Our target is an RNA polymerase sigma-70 factor from Odoribacteraceae, or possibly one domain of it: MKTKEEIFIEQINLKRREAYHELFRRFYRSLVIFALKYIDEQGEAEDIVQELFVSVWEKEEKFMSYASFRVFLYNAVRNTCLNRIKHKKVEEKYAAYRQLHPENPELDDYDIMEEEIYRGLFKTIDELPPRCKEIFLLHLDGKKNEEIAAQLKITLLTVKTQKKKALRYIREKMQDFGLLYILLI

And here is our starting design, a minibinder of 93 residues: SDEDRARAREVQRRWRTAPDSEMLAVLVAMLRVARSLLRRRGPDDERARRLAELLVDLADILYEAAVDLDDDNPEAIREFAELYAELRPILDR

Structure prediction before any mutation:
Amino acid sequence: MKTKEEIFIEQINLKRREAYHELFRRFYRSLVIFALKYIDEQGEAEDIVQELFVSVWEKEEKFMSYASFRVFLYNAVRNTCLNRIKHKKVEEKYAAYRQLHPENPELDDYDIMEEEIYRGLFKTIDELPPRCKEIFLLHLDGKKNEEIAAQLKITLLTVKTQKKKALRYIREKMQDFGLLYILLI
Amino acid sequence: SDEDRARAREVQRRWRTAPDSEMLAVLVAMLRVARSLLRRRGPDDERARRLAELLVDLADILYEAAVDLDDDNPEAIREFAELYAELRPILDR
Repeated sequence: MKTKEEIFIEQINLKRREAYHELFRRFYRSLVIFALKYIDEQGEAEDIVQELFVSVWEKEEKFMSYASFRVFLYNAVRNTCLNRIKHKKVEEKYAAYRQLHPENPELDDYDIMEEEIYRGLFKTIDELPPRCKEIFLLHLDGKKNEEIAAQLKITLLTVKTQKKKALRYIREKMQDFGLLYILLI
Repeated sequence: SDEDRARAREVQRRWRTAPDSEMLAVLVAMLRVARSLLRRRGPDDERARRLAELLVDLADILYEAAVDLDDDNPEAIREFAELYAELRPILDR
């Protein structure tokens, strides 16, 4: 039986209009908030995310899983933002933004917190050592340890060892991943 | 609610400091926080739903690694499954 997420990815790959609406509903605000860590203008951040969503619609490559799709979205936004920063001084704009925009009604503390947690998580997964990352991404696709071992032609012990390594790395990188931000609601 | 705040603080403390062998229990505690949020705020509260989904997603992502670290905790495995089965349909609506 297919999960809601598996259906969503299939519909994205088939370029269904329903999936495009769901893409906006699920990701637009989070990705805009994420972009605003790098880009100091609301309109520019929104344009980056909108252009990314258009590119998902036009893309011929298929997404294999919800987890890898989420990693793709956040990495794509980050890379676009960093490219624009190469033409701007990052520290000056970031500091000015934090001081000047406490009252933006479309961005509240909850949305900022959610973005920070997802950004931290997917950045950490992207930074995993290559074999560890490969195994962990298959795990996120719903593959069981035995399936991963068979697919990659490695032992079950290796799969378990690499999953343990990924967990330890994620804990180390996300020691303050902001569960306390739960308290803002 | 102060109760949700206390639970969240305790989960975060355990996330930072618990040994690897207790991580499954920490993930169960995350699901309990998610359940408490949804019960207190209602399943239609968008912020509560998104935060609960984040906690459930994070716990789910790490679940099998945490089980591998703690081979002999059938009560935590059962409770995780029960909480996940309760929460997933609510979050998927």

The site is mostly helical. The binder's first and third helices meet a hydrophobic stretch at the target's C-terminus, and the third also crosses the target's Ile117 and Tyr118. Charged target residues lie nearby, including Glu114, Lys163 and Arg171. Every structure and outcome I describe is computed, not measured.

## Candidate 1: R50W

If I had to sum up the prediction for R50W in a word, it'd be neutral. Tryptophan gives up salt bridges to the target's Asp111 and Glu114, stays against Tyr110 and adds Met113. Perhaps packing offsets the lost charge pairing. The starting design remains our best so far, the incumbent.

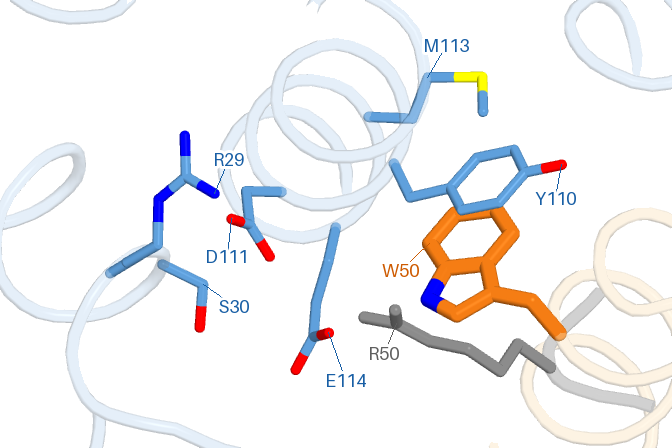
R50W near the target's Tyr110, Asp111, Met113 and Glu114, with the old side chain gray, the new one orange and target residues blue. Each close-up shows one of several predicted models, with close polar atoms joined by dashes; the text follows the consensus of the predictions, so the two can differ.

## Candidate 2: W15R

Per the model, binding after W15R moves downward from the incumbent's. The binder's Trp15 rests against the target's Ile170, Arg171, Gln175 and Phe177. The variant has no reliable pose, so I can only suspect lost ring packing and repulsion from that Arg171.

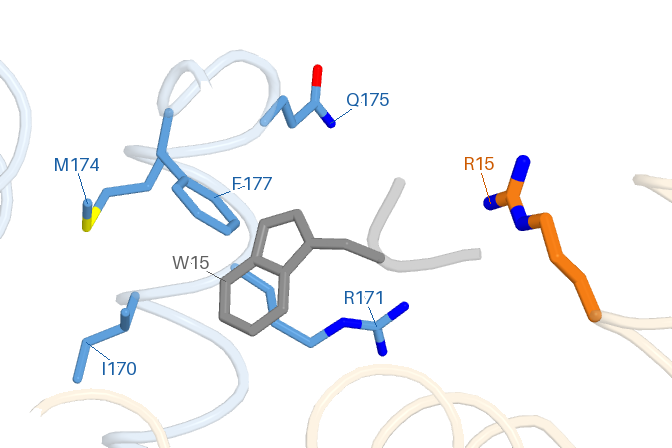
W15R laid onto the earlier pose, beside the target's Ile170, Arg171 and Phe177.

## Candidate 3: R47K+D60E

In the R47K+D60E variant, predicted binding is about as strong as the incumbent's. Lysine loses the salt bridge to the target's Asp108 and the packing against Tyr110, while glutamate reaches the target's Ala67. These changes may cancel, or each may matter little.

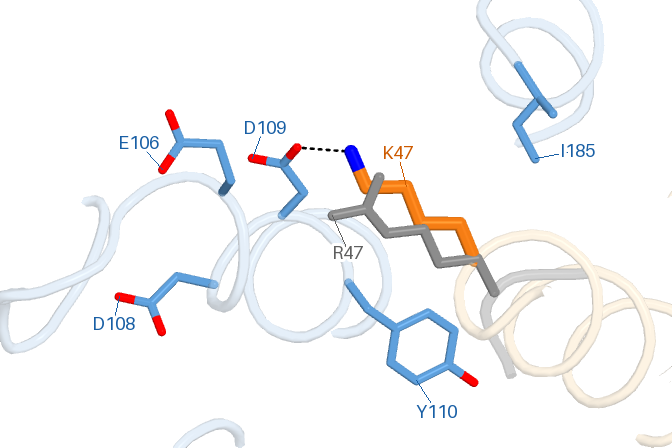
R47K with the target's Asp108, Tyr110 and Ile185.

## Candidate 4: W15F+L55M

Following W15F+L55M, computed binding is essentially unaltered. Phenylalanine keeps the target's Arg171 and Phe177 but lets go of Ile170, Met174 and Gln175. Methionine keeps the target's Leu179 and drops Ile182. Apparently enough hydrophobic contact survives, but we keep the incumbent.

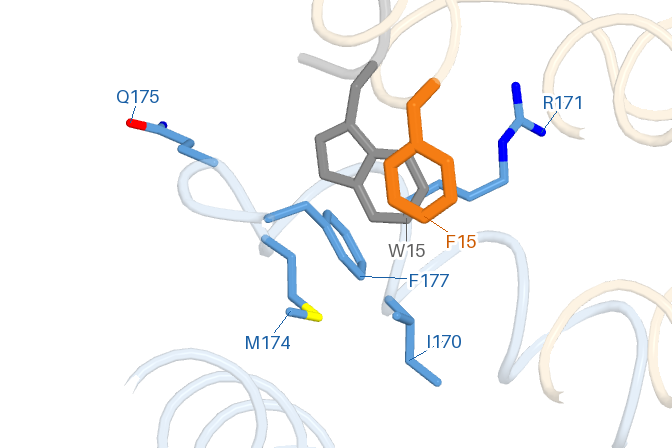
W15F with the target's Arg171, Met174 and Phe177.

## Candidate 5: R5L+D92E

It seems from the model that R5L+D92E binds about as strongly as the incumbent. Leucine meets the target's Leu183, just as arginine does. The longer acid adds the target's Thr3 but still sits near its like-charged Glu5, so the chemistry changes little.

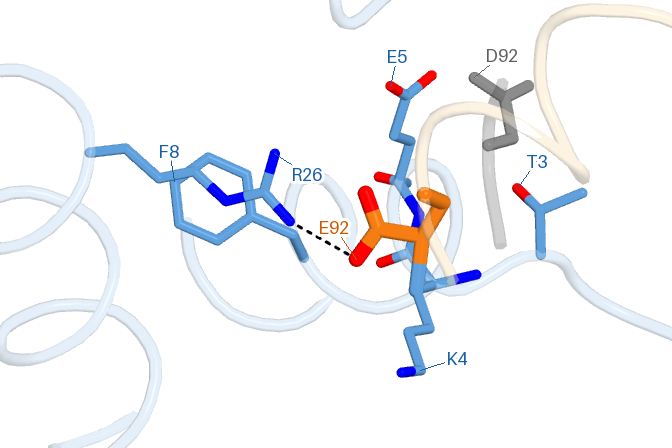
D92E with the target's Thr3, Lys4 and Glu5.

## Candidate 6: A8E

In a word, the prediction for A8E is worse. The binder's Ala8 nestles against the target's Ile182. A larger, charged side chain probably fits that greasy patch poorly, though the variant can't be placed with confidence.

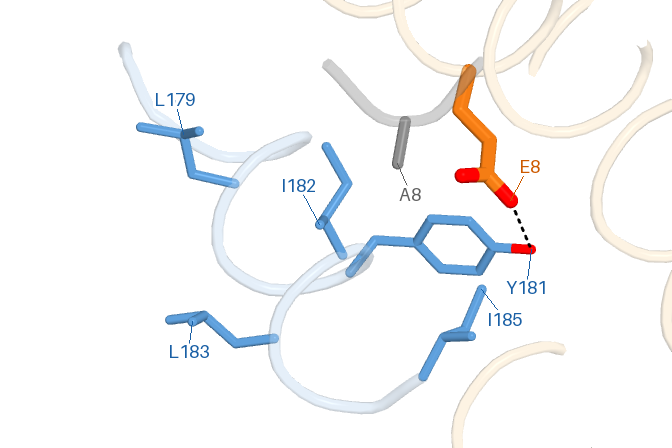
A8E with the target's Leu179, Ile182 and Leu183.

## Candidate 7: D92E

Modelled binding after D92E alone moves neither up nor down appreciably. The glutamate touches the target's Thr3 and Glu5 and forms a backbone-to-backbone hydrogen bond with Lys4. Lengthening this acid seems to buy nothing, and the incumbent stays.

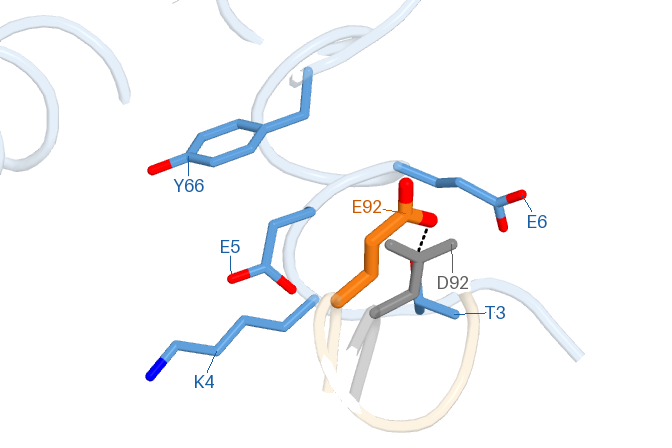
D92E with the target's Thr3, Lys4, Glu5 and Tyr66.

## Candidate 8: L58H+L62P

In the L58H+L62P variant, binding is predicted to be weaker than the incumbent's. The original leucines cover the target's Phe177 and Leu167, and no trustworthy pose emerges for the variant. Histidine is more polar and proline can break a helix, so either mutation could be responsible.

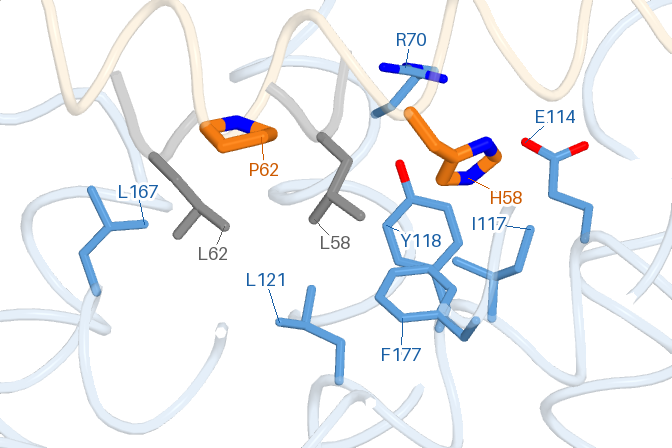
L58H+L62P with the target's Leu121, Leu167 and Phe177.

## Candidate 9: L54P+L58I

Following L54P+L58I, predicted binding is enhanced. Proline retains the packing against the target's Ile117 and Tyr118, while isoleucine leaves its Phe177 and only grazes Ile117 and Met174. Nearby, the binder's Glu53 gains a salt bridge to the target's Arg70 and swaps one acidic target neighbor, Glu5, for another, Glu114.

The helix may be settling differently, but these contacts don't clearly explain the gain, and I can't credit either mutation alone. We carry both forward.

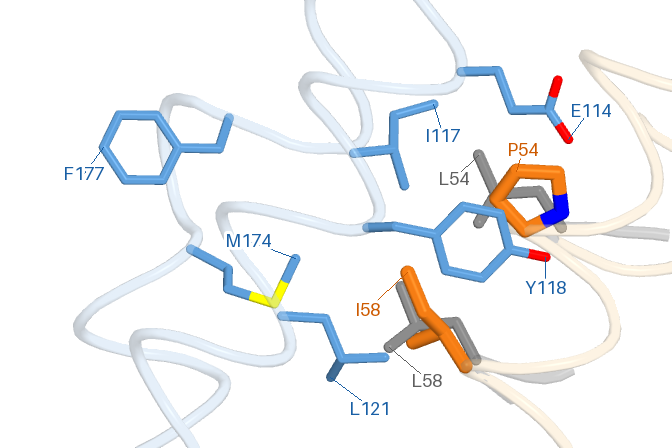
L54P+L58I with the target's Ile117, Tyr118, Met174 and Phe177.

## Candidate 10: E53R

It seems that E53R binds more strongly than the new incumbent in the model. Glutamate pairs with the target's Arg26 and Arg70 and hydrogen-bonds to Tyr66, but lies close to Glu114. Arginine gives up those partners and forms a salt bridge with that same Glu114. Turning repulsion into attraction plausibly outweighs the losses. We keep it.

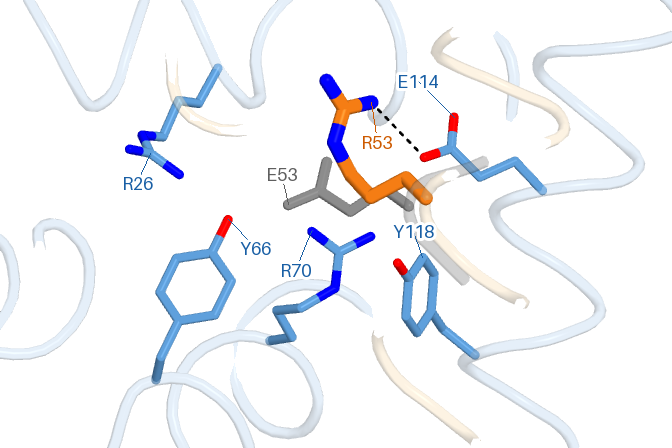
E53R with the target's Arg26, Tyr66, Arg70 and Glu114.

## Candidate 11: D20A+E46Q

My word for the computed result of D20A+E46Q is worse. Alanine can't maintain aspartate's salt bridges to the target's Arg168 and Arg171. Binder position 46 has no lasting contact before or after, so I suspect D20A, although it isn't tested alone.

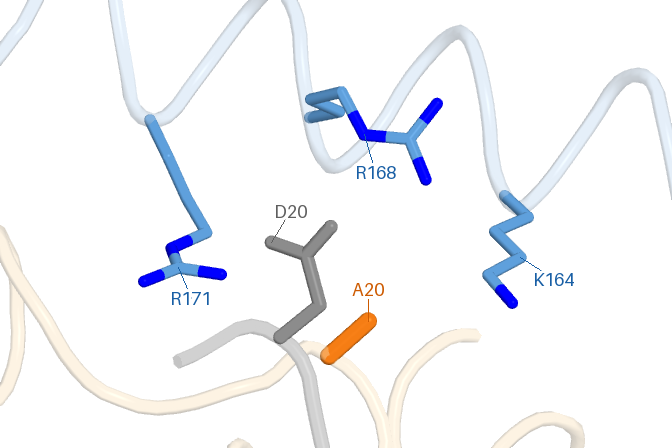
D20A with the target's Lys164, Arg168 and Arg171.

## Candidate 12: A65W

Per the model, binding after A65W stays roughly level with the incumbent's. Tryptophan spreads over the target's Phe136, His139, Lys163 and Ala166, hydrogen-bonding to His139. But binder positions 65 and 69 both lose the target's Leu167, which may offset that. We leave this mutation behind.

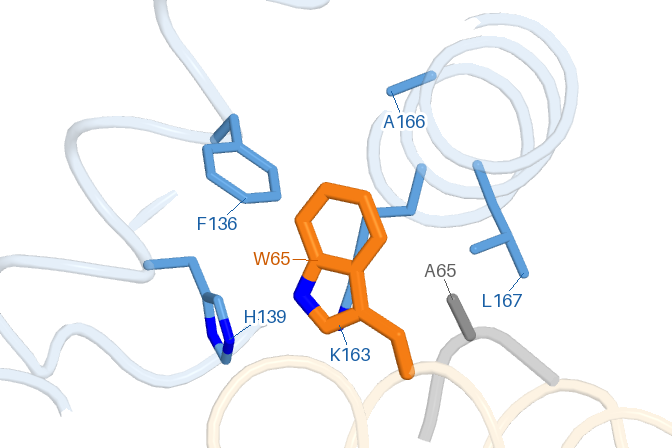
A65W with the target's Phe136, His139, Lys163 and Leu167.

## Candidate 13: L37R

In the L37R variant, the predicted grip on the target is stronger. The incumbent's Leu37 makes no steady contact, whereas arginine hydrogen-bonds to the backbone of the target's Ile182 and Leu183 and leans on Leu183. Carbonyls are often exposed at a helix's end, which would suit a long, positive donor. This becomes the incumbent.

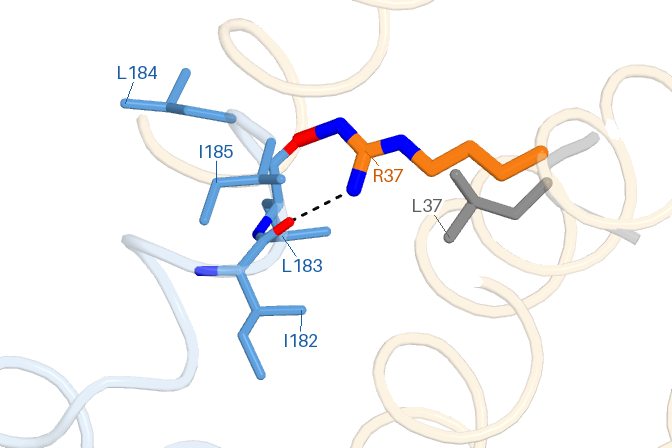
L37R with the target's Ile182 through Ile185.

## Candidate 14: R37K+R88P

Following R37K+R88P, modelled binding is enhanced. Lysine preserves the backbone hydrogen bonds to the target's Ile182 and Leu183. Proline settles against the target's Glu5, replacing an arginine that by now has no stable partner. The binder's Ala8 and Arg16 also pick up the target's Leu184 and Leu180, respectively. I can't separate the two mutations, and both go forward.

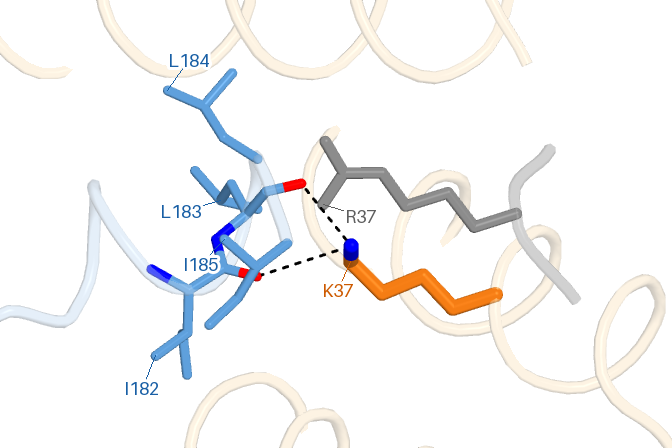
R37K with the target's Ile182 through Ile185.

## Candidate 15: E64G

The prediction suggests that E64G binds less strongly than the incumbent. The salt bridge to the target's Lys163 disappears, leaving only a light brush with that lysine and His139. Glycine's flexibility may also loosen the binder's helix. The glutamate stays.

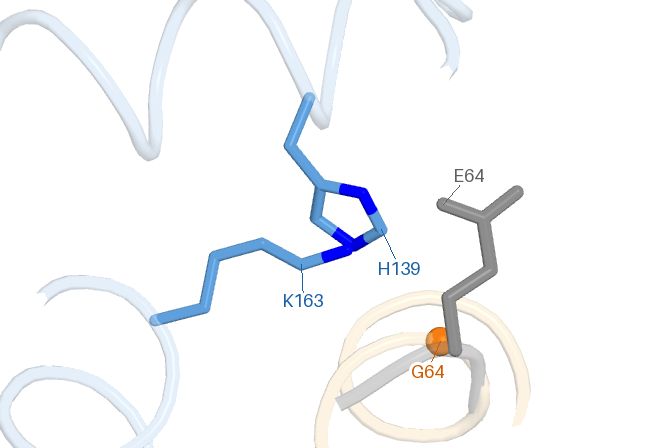
E64G, with the old binder laid onto the new pose, beside the target's His139 and Lys163.

## Candidate 16: W15Y+L51F

To sum up the prediction for W15Y+L51F, I need two words: far worse. Tyrosine keeps the target's Arg171 but loses Leu179 and Leu180. Phenylalanine exchanges the target's Tyr110 and Ile182 for Tyr181. The binder's Val11 and Gln12 also lose contacts with the target's C-terminal stretch, suggesting that the pair disrupts packing across this patch. We keep neither.

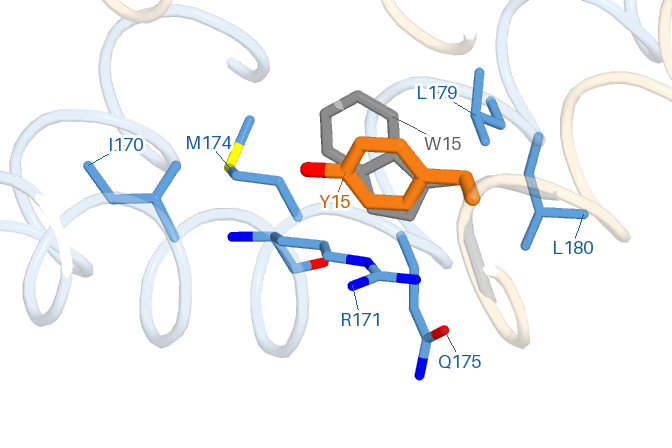
W15Y with the target's Arg171, Gln175, Leu179 and Leu180.

## What this target wants

Our overall best is candidate 14, which carries L37K+E53R+L54P+L58I+R88P relative to the start. It ranks far above the starting design in predicted binding, with a confidently modelled interface.

Here is its sequence: SDEDRARAREVQRRWRTAPDSEMLAVLVAMLRVARSKLRRRGPDDERARRLARPLVDIADILYEAAVDLDDDNPEAIREFAELYAELPPILDR

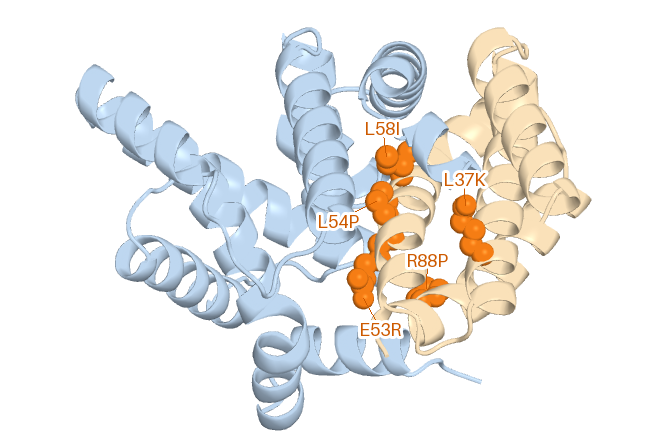
The whole final complex, with the target pale blue, the binder pale orange and side chains that differ from the start as orange spheres.

So what should you take home? The predictions favor hydrophobic cover for the target's C-terminal stretch, supplied by the binder's Ala8, Trp15, Leu51 and Leu55. Phenylalanine at 15 with methionine at 55 is tolerated in the starting design. Along the binder's third helix, they favor nonpolar residues, with Pro54 and Ile58 taken as a pair and Leu62 against the target's Leu167.

Around that core, they favor complementary charges: acids at binder positions 20 and 64, facing the target's Arg168, Arg171 and Lys163, and a long, positive donor at 37 for the target's backbone, with Lys37 and Pro88 favored together. Arginine is preferred over glutamate at binder position 53, although its salt bridge doesn't persist in the final model.

They argue against putting charge at binder positions 8 or 15, stripping those acids, or introducing L58H+L62P or W15Y+L51F. And extra bulk is no guarantee: tryptophan at 50 or 65 finds new neighbors without improving predicted binding.